Designing a minibinder against MoaC

The target is cyclic pyranopterin monophosphate synthase MoaC from Actinomycetota, an enzyme of molybdenum cofactor biosynthesis. The site is mainly one face of a helix, the loop that follows it, and the end of a neighbouring strand.

Target sequence: MTVDDRARADGTTRIVEVGEKPETAREATAEAWLVTTTETVGALVAGTKKGSPIETAKVAGMIGVKKTPDLLPHCHPVRVTGADVTVEPNVAEGRIHVVTTVRAFDRTGVEMEALTSVSIAALSLYDTAKAFDRSARIEGVRLLAKSGGRSGEYHAPG

Starting binder, 66 residues: GEEAIRELLRMVERKMEADKGLPLTEQEKFMRGFRVLLRQAARMGLTDEEIQEALRRFRKLFDAFN

Predicted starting complex, target first:
């Protein structure tokens, strides 16, 4: 990277590339919860003849990663290298835990990709759950951890 | 364990058989067996993983029974 052009006759800068960040490995993990009833979680786990709402939600989460720049006006495409969406029911507690980890190699992080992923996966679960519990809620959408980039590592409390 | 899951599903199967001749929809029969599963799993102290496996097997058992 050439630093600075201080003495151009026309006042323009032609040889300086300033402020470009290096591409680095980036990772972010986010979570969300569907909060409902034991019966509703059990129904989603049992599934239907046509398939598993749990597996459908994982696919929805992966789509959410890919669609983030289309949905969020200030998010630009990021070179995503991998993603993992987990959907873990807890029947006794009447809730389902969604966690997405996204990995990329890019100049910007993937926090919004992870957050979008868990939000969309939770919406997929809600879409099925509403037939059993209209009062089901999506709660606790938050970033759990990130690494790489300007501000370094982050880990949510508790 | 596997034995507890099988015992649970036998209880559910007995409920399905008892309901066979009743004037119930397929959905109503499913929900009645399903509720037996959840209630008995709690009484037996099954883990969440065991309950989830039993629920998946119950779906298959119910579809085959009907």
């Amino acid at each position: 990277m050439t630093v600075d052009d201080r003495a151009r006759a026309d006042g323009t800068t032609r040889i300086v590339e300033v402020g470009e960040k290096p591409e680095t490995a980036r990772e972010a993990t986010a979570e969300a919860w569907l909060v409902t009833t034991t019966e509703t979680v059990g129904a989603l786990v049992a599934g239907t003849k046509k398939g598993s709402p749990i597996e459908t939600a994982k696919v929805a989460g992966m789509i959410g990663v890919k669609k983030t720049p289309d949905l969020l006006p200030h998010c630009h495409p990021v070179r995503v290298t991998g993603a993992d969406v987990t959907v873990e029911p807890n029947v006794a507690e009447g809730r389902i835990h969604v966690v997405t980890t996204v990995r990329a190699f890019d100049r910007t992080g993937v926090e919004m990709e992870a957050l979008t992923s868990v939000s969309i996966a939770a919406l997929s679960l809600y879409d099925t759950a509403k037939a059993f519990d209209r009062s089901a809620r999506i709660e606790g959408v938050r970033l759990l951890a990130k690494s790489g980039g300007r501000s370094g590592e982050y880990h949510a409390p508790g | 364990g596997e034995e507890a899951i099988r015992e649970l599903l036998r209880m559910v199967e007995r409920k399905m058989e008892a309901d066979k001749g009743l004037p119930l929809t397929e959905q109503e029969k499913f929900m009645r067996g399903f509720r037996v599963l959840l209630r008995q799993a709690a009484r037996m102290g099954l883990t969440d993983e065991e309950i989830q496996e039993a629920l998946r097997r119950f779906r298959k058992l119910f579809d085959a029974f009907n």

Nothing here was measured: all structures and outcomes are computed predictions.

The target helix presents Gly42, Ala43, Val45 and Ala46, a nonpolar patch of mostly small residues between Glu39 and Lys49. Alongside runs the target stretch from Pro89 to Ala92. The binder covers this surface with its second and third helices. Each step mutates the best binder so far, which we call the reference.

We begin with D48Y+R56V, both in helix 3. Asp48 lies against target Asn90 and Val91 and hydrogen bonds to the backbone of Val91 and Ala92, while binder Arg56 only grazes target Val45. After these mutations, the binder is predicted to bind far more loosely, and we keep the starting design. The variant cannot be placed reliably on the target. Losing the aspartate's hydrogen bonds is a plausible cause, but the two mutations are not separated.

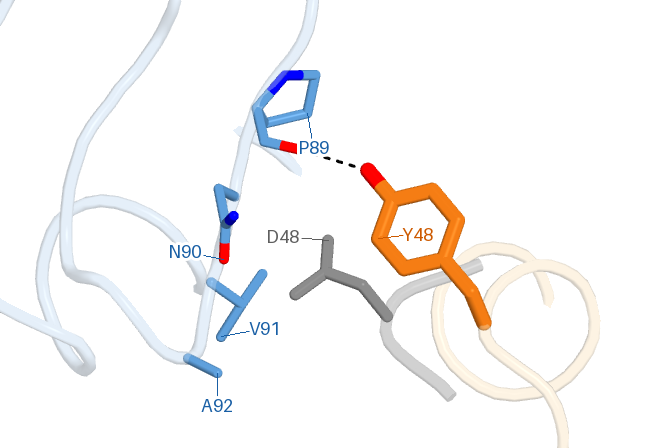
D48Y beside target Pro89 to Ala92, with the old side chain gray, the new one orange and target residues blue. Here and below, any dashes link polar atoms that lie close in one sampled model; the text counts only contacts that most of the models share.

Next is R35H in helix 2, where Arg35 forms a salt bridge with target Glu39. Against the reference, the advantage in predicted binding goes to the variant, which becomes the new reference. His35 both hydrogen bonds to Glu39 and rests against it. A compact ring may hold that carboxylate at less cost in flexibility than a long arginine.

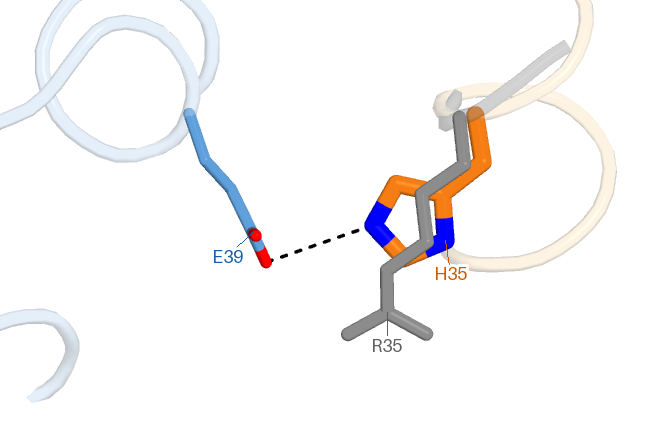
R35H beside target Glu39.

D48L changes only the aspartate that bonds to the backbone of target Val91 and Ala92. This binder is predicted to underperform the reference by a wide margin and is dropped. No dependable bound arrangement emerges. Leucine is close to aspartate in size but its side chain cannot hydrogen bond, which suggests that polarity matters here.

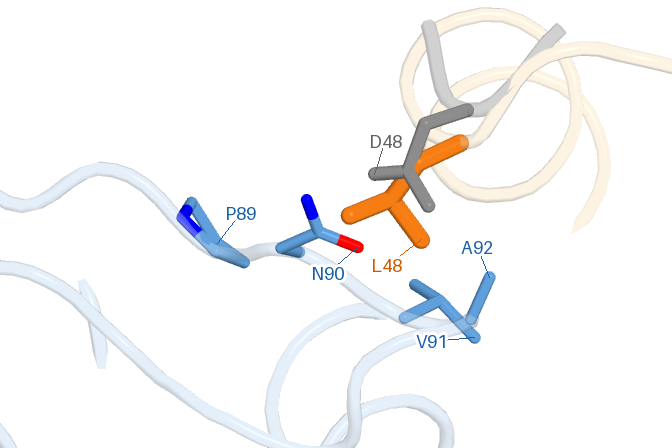
D48L laid onto the reference pose, with target Pro89 to Ala92.

L55M+D63P alters Leu55, which covers target Gly42, Val45 and Ala46, and binder Asp63, which leans on target Lys49. It seems from the prediction that this variant binds much less strongly, so neither mutation stays. Its position on the target is uncertain. Proline could disturb the end of helix 3, and methionine could fit the patch poorly; either might be responsible.

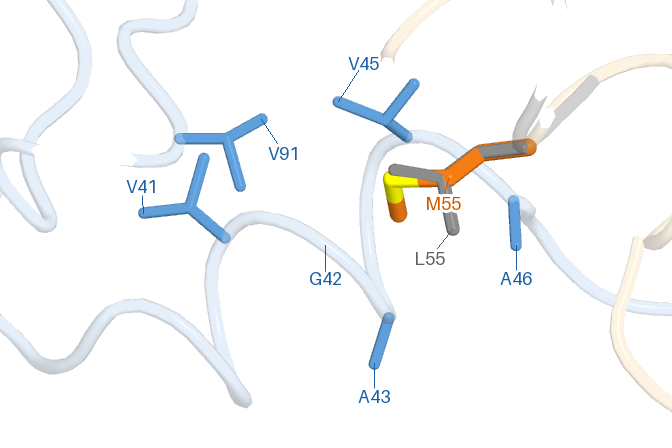
L55M laid onto the reference pose, near target Gly42, Val45 and Ala46.

In I51V+R56K, Ile51 starts against target Val91, and binder Arg56 just brushes target Val45. After this pair, modelled binding is far looser, and the reference stands. There is no convincing complex to inspect. Both mutations are conservative, and although a shorter residue 51 might leave a gap, the contacts do not explain so large a loss.

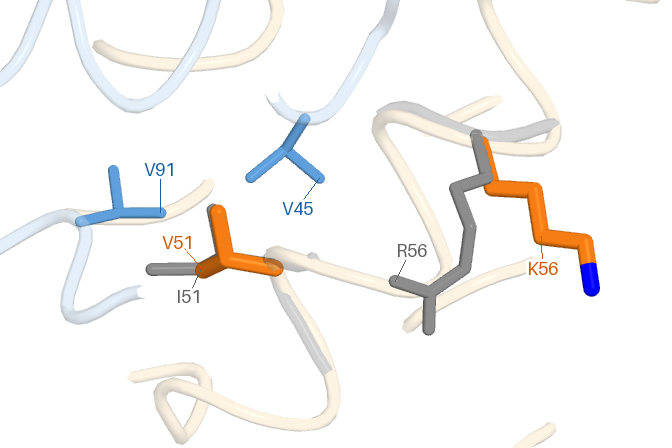
I51V+R56K laid onto the reference pose, with target Val45 and Val91.

R59S replaces a helix 3 arginine that lies along target Ala46 and Thr48 and hydrogen bonds to the backbone of Gly47. The computed binding comparison heavily favors the reference, so Arg59 stays. The variant finds no clear docking position. Serine is probably too short to reach the target loop.

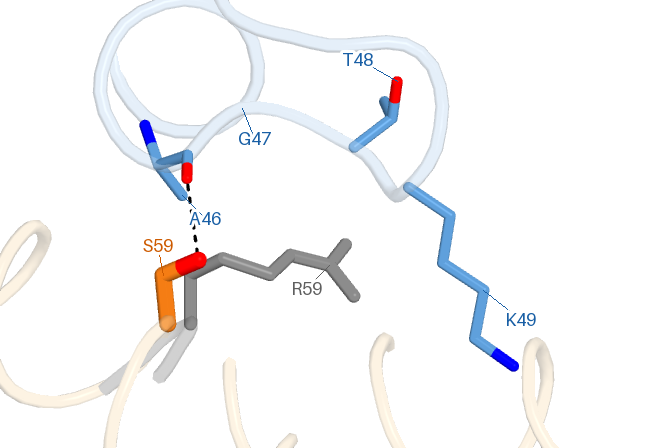
R59S beside target Ala46, Gly47, Thr48 and Lys49.

F34V takes us to helix 2, where the ring of Phe34 sits on target Glu39, Gly42 and Ala43. The binder with F34V is predicted to outbind the reference and replaces it. Val34 touches only Gly42, but binder Phe30 now reaches target Ala43 and Ala46, and binder Met31 picks up target Glu39. The smaller side chain apparently lets its neighbours settle onto the target helix.

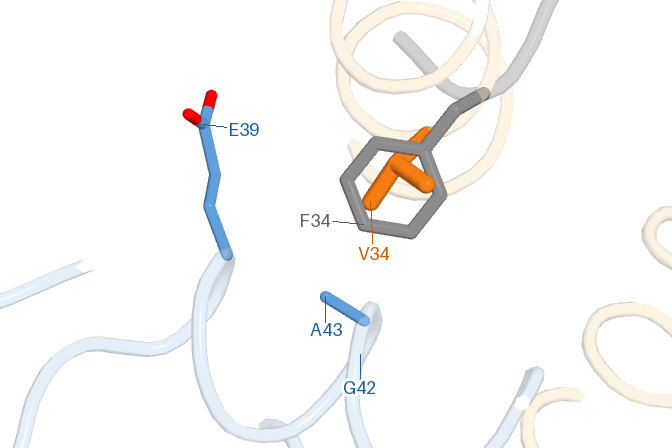
F34V beside target Glu39, Gly42 and Ala43.

Q52V changes a helix 3 glutamine that contacts target Val45, Pro89 and Val91 and bonds to the Pro89 backbone. This variant seems, as modelled, to bind less strongly, and is set aside. Val52 keeps only the Val45 contact, and binder Asp48 loses its hold on target Val91 and Ala92. New contacts elsewhere, including a hydrogen bond from binder Gln27 to the backbone of target Ala131, do not compensate. The glutamine may therefore help position residue 48 as well as making its own bond.

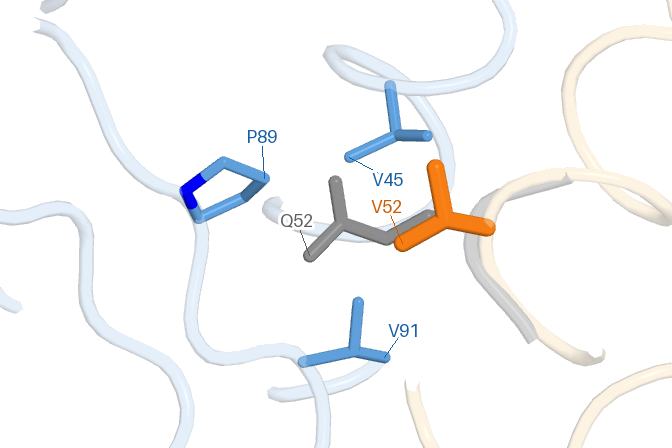
Q52V beside target Val45, Pro89 and Val91.

D48V+Q52W changes both side chains that bond to the target backbone at Pro89, Val91 and Ala92. After these mutations, the binder is expected to bind far more loosely, and both are discarded. No trustworthy placement results. Valine offers no side-chain hydrogen bond and tryptophan may be too bulky, though we cannot apportion the loss.

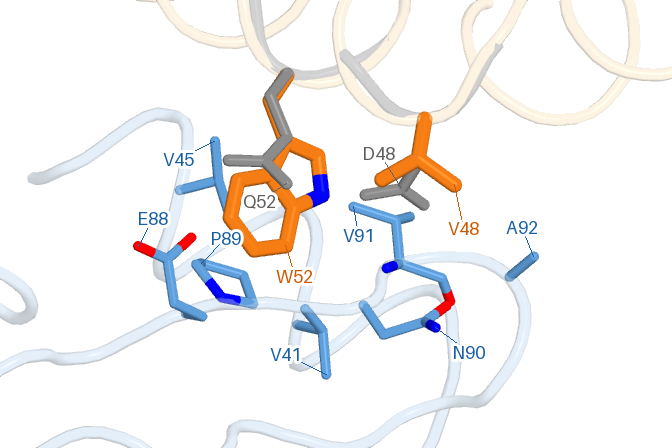
D48V+Q52W laid onto the reference pose, near target Val45 and Pro89 to Ala92.

The next step is L38W in helix 2, where Leu38 rests on target Thr38 and Glu39. In predicted binding, the reference has a large advantage and is retained. Trp38 touches target Thr38, Val91 and Ala92, while binder Asp48 loses its backbone bonds and its packing on Val91. The indole probably crowds the aspartate away from its partners.

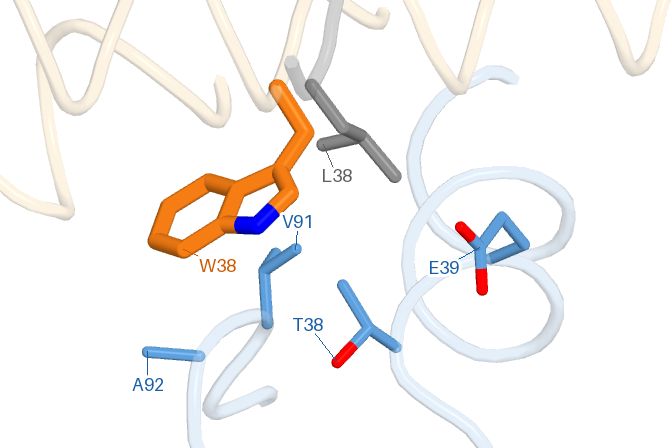
L38W beside target Thr38, Glu39, Val91 and Ala92.

L55N puts an amide in place of the leucine over target Gly42, Val45 and Ala46. This binder is predicted to fall far short of the reference, so leucine remains. The complex is poorly defined. Burying a polar group on this nonpolar patch would likely strip its water with little in return.

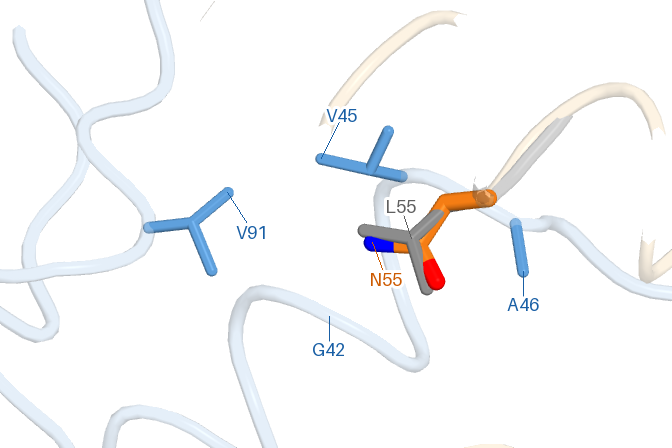
L55N laid onto the reference pose, with target Gly42, Val45, Ala46 and Val91.

L38R+L55H replaces two leucines, the first on target Thr38 and Glu39, the second on the nonpolar patch. The variant appears in the prediction to bind much less strongly and is not kept. It has no reliable binding geometry, so we cannot tell whether the arginine would pair with Glu39. A polar ring on the patch or crowding at binder position 38 could each contribute.

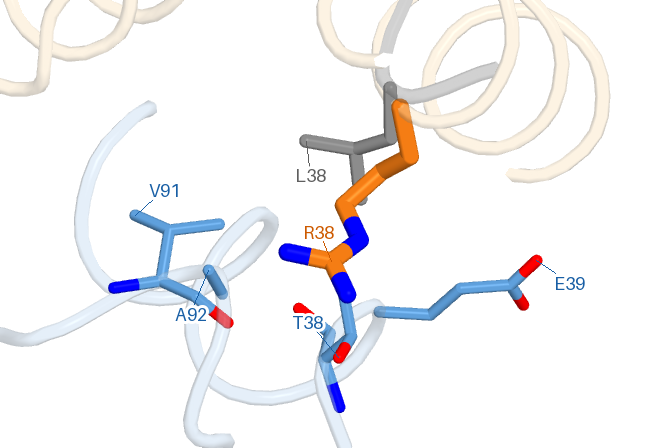
L38R laid onto the reference pose, with target Thr38, Glu39, Val91 and Ala92.

E26K reverses the charge of Glu26 in helix 2, which forms a salt bridge with target Lys49. After E26K, the binder is expected to bind about as before, and the reference is unchanged. Lys26 now sits near the like charge of Lys49, and binder Leu38 gains contact with target Val91. The salt bridge probably contributes little, perhaps because water screens it, although the new contact could mask a loss.

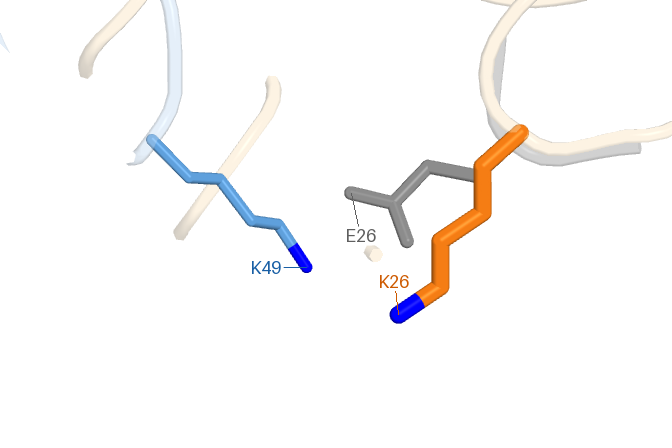
E26K beside target Lys49.

V34F+L55V restores phenylalanine where Val34 touches target Gly42, and shortens the leucine on target Gly42, Val45 and Ala46. The computed binding advantage lies strongly with the reference, which we keep. The variant's placement is unresolved. Phenylalanine was already the less favored residue at 34, and a valine at 55 may add to the cost by failing to span the patch.

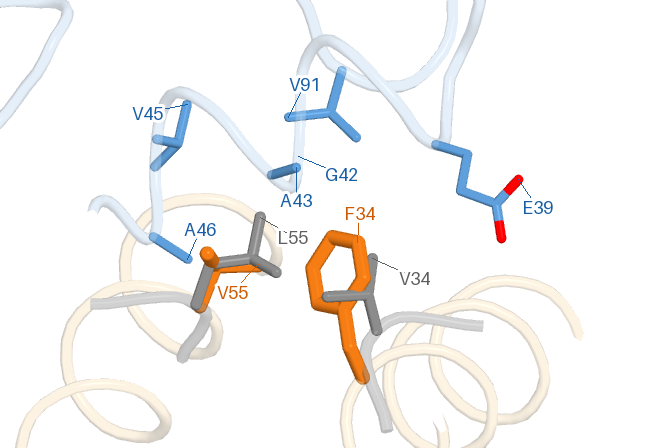
V34F+L55V near target Glu39, Gly42, Ala43, Val45 and Ala46.

H35N exchanges the histidine that bonds to and lies against target Glu39. The binder with H35N roughly matches the reference in predicted binding, and His35 stays. Asn35 hardly reaches Glu39. That tempers our reading of R35H: the gain may owe as much to removing arginine as to the histidine's hydrogen bond.

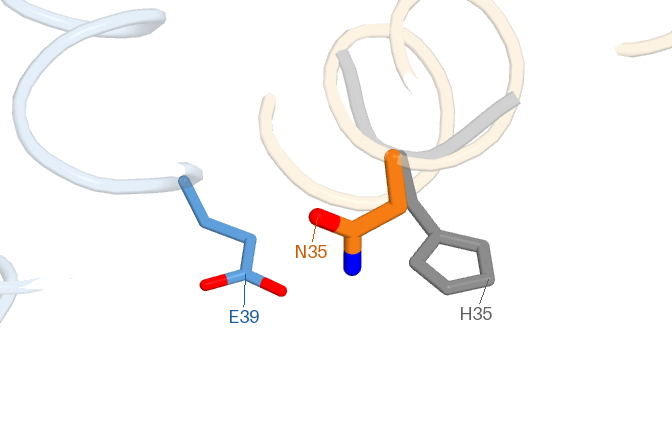
H35N beside target Glu39.

M31A+D48F changes Met31 in helix 2, which contacts target Glu39, Ala43 and Phe132, together with the aspartate bonded to target Val91 and Ala92. The prediction suggests much weaker binding than the reference, and the pair is dropped. No credible complex is obtained. D48L already points to the lost hydrogen bonds as a likely cause, so the methionine's own worth remains unknown.

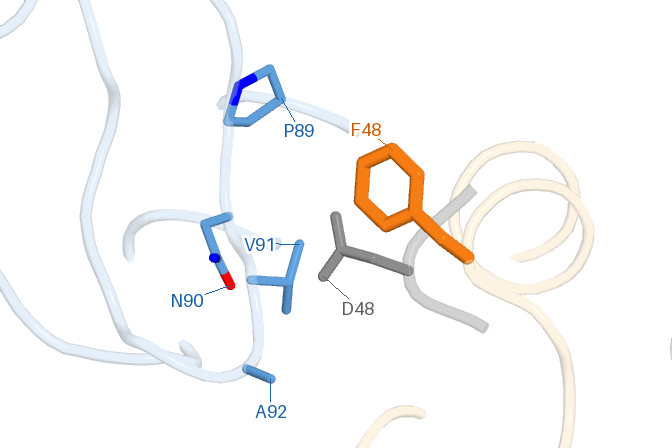
D48F beside target Pro89 to Ala92.

D48N+R56K changes that same backbone-bonding aspartate, along with Arg56, which skims target Val45 and Ala46. After these mutations, the binder is predicted to bind more tightly, and both enter the reference. Asn48 hydrogen bonds to the backbone of target Pro89 and Val91, binder Lys56 settles on target Val45, and binder Leu55 extends its contacts to target Val91. An amide can donate as well as accept hydrogen bonds, which may suit this backbone better than a carboxylate. Neither mutation is tested alone, however, so the credit belongs to the pair.

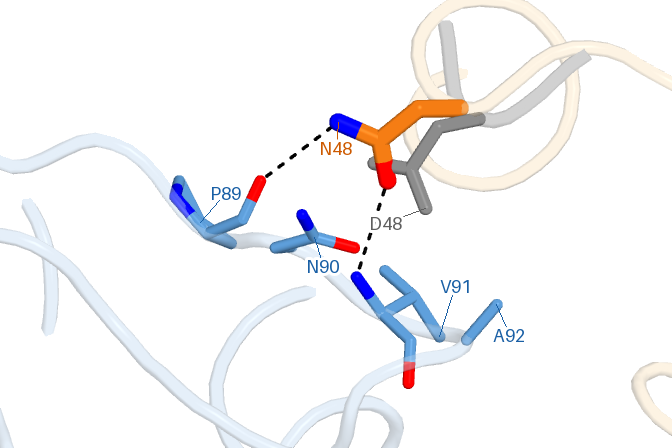
D48N beside target Pro89 to Ala92.

L55H replaces the leucine that now covers target Gly42, Val45, Ala46 and Val91. This binder is predicted to underperform the reference severely and is not adopted. Its bound position cannot be established. As with asparagine, a polar side chain seems ill suited to this nonpolar surface.

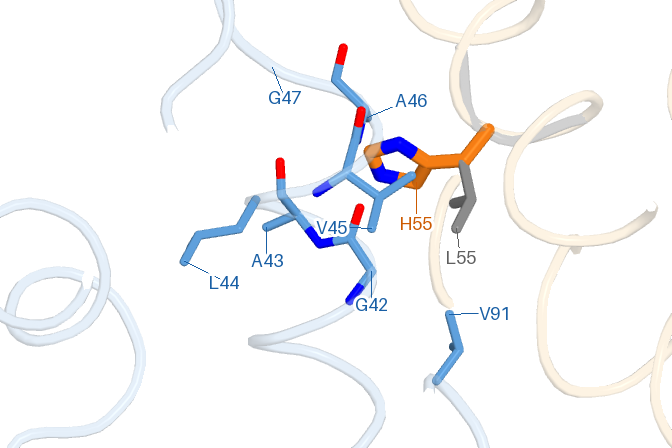
L55H laid onto the reference pose, near target Gly42, Val45, Ala46 and Val91.

The best design overall carries F34V+R35H+D48N+R56K. It is predicted to bind far better than the starting binder, and its interface is modelled with confidence.

Final binder: GEEAIRELLRMVERKMEADKGLPLTEQEKFMRGVHVLLRQAARMGLTNEEIQEALKRFRKLFDAFN

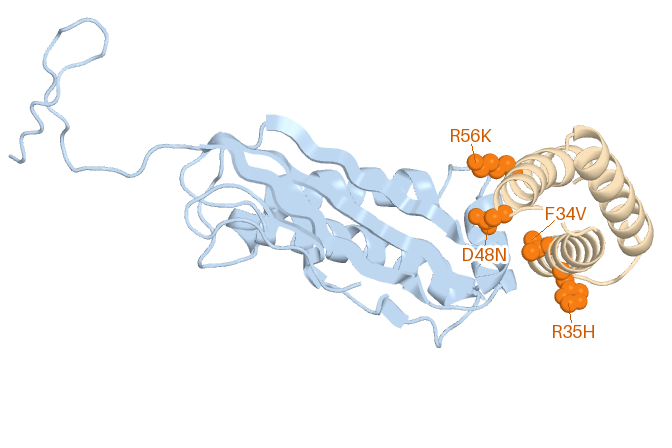
The whole final complex, with the target pale blue, the binder pale orange and the side chains of F34V+R35H+D48N+R56K as orange spheres.

Against this target, the predictions favor a nonpolar centre with hydrogen bonds to target backbone on either side, supplied mostly by binder helix 3. At the centre they favor Leu55 over target Gly42, Val45, Ala46 and Val91, with binder Ile51 and Lys56 alongside, though these two were only changed in pairs. On one side they favor a short polar residue at binder position 48, asparagine in the best design, together with Gln52, both bonding to the target backbone around Pro89 and Val91. On the other they favor the long reach of binder Arg59 to target Gly47.

On binder helix 2, the predictions favor a modest side chain such as valine at 34, leaving room for Phe30 and Met31 to pack, a compact polar residue at 35, and leucine over tryptophan at 38. The starting salt bridges to target Glu39 and Lys49 look dispensable. What they disfavor is a hydrophobic residue at binder position 48 or 52, a polar one at 55, a short one at 59, and added bulk that displaces the backbone hydrogen bonds.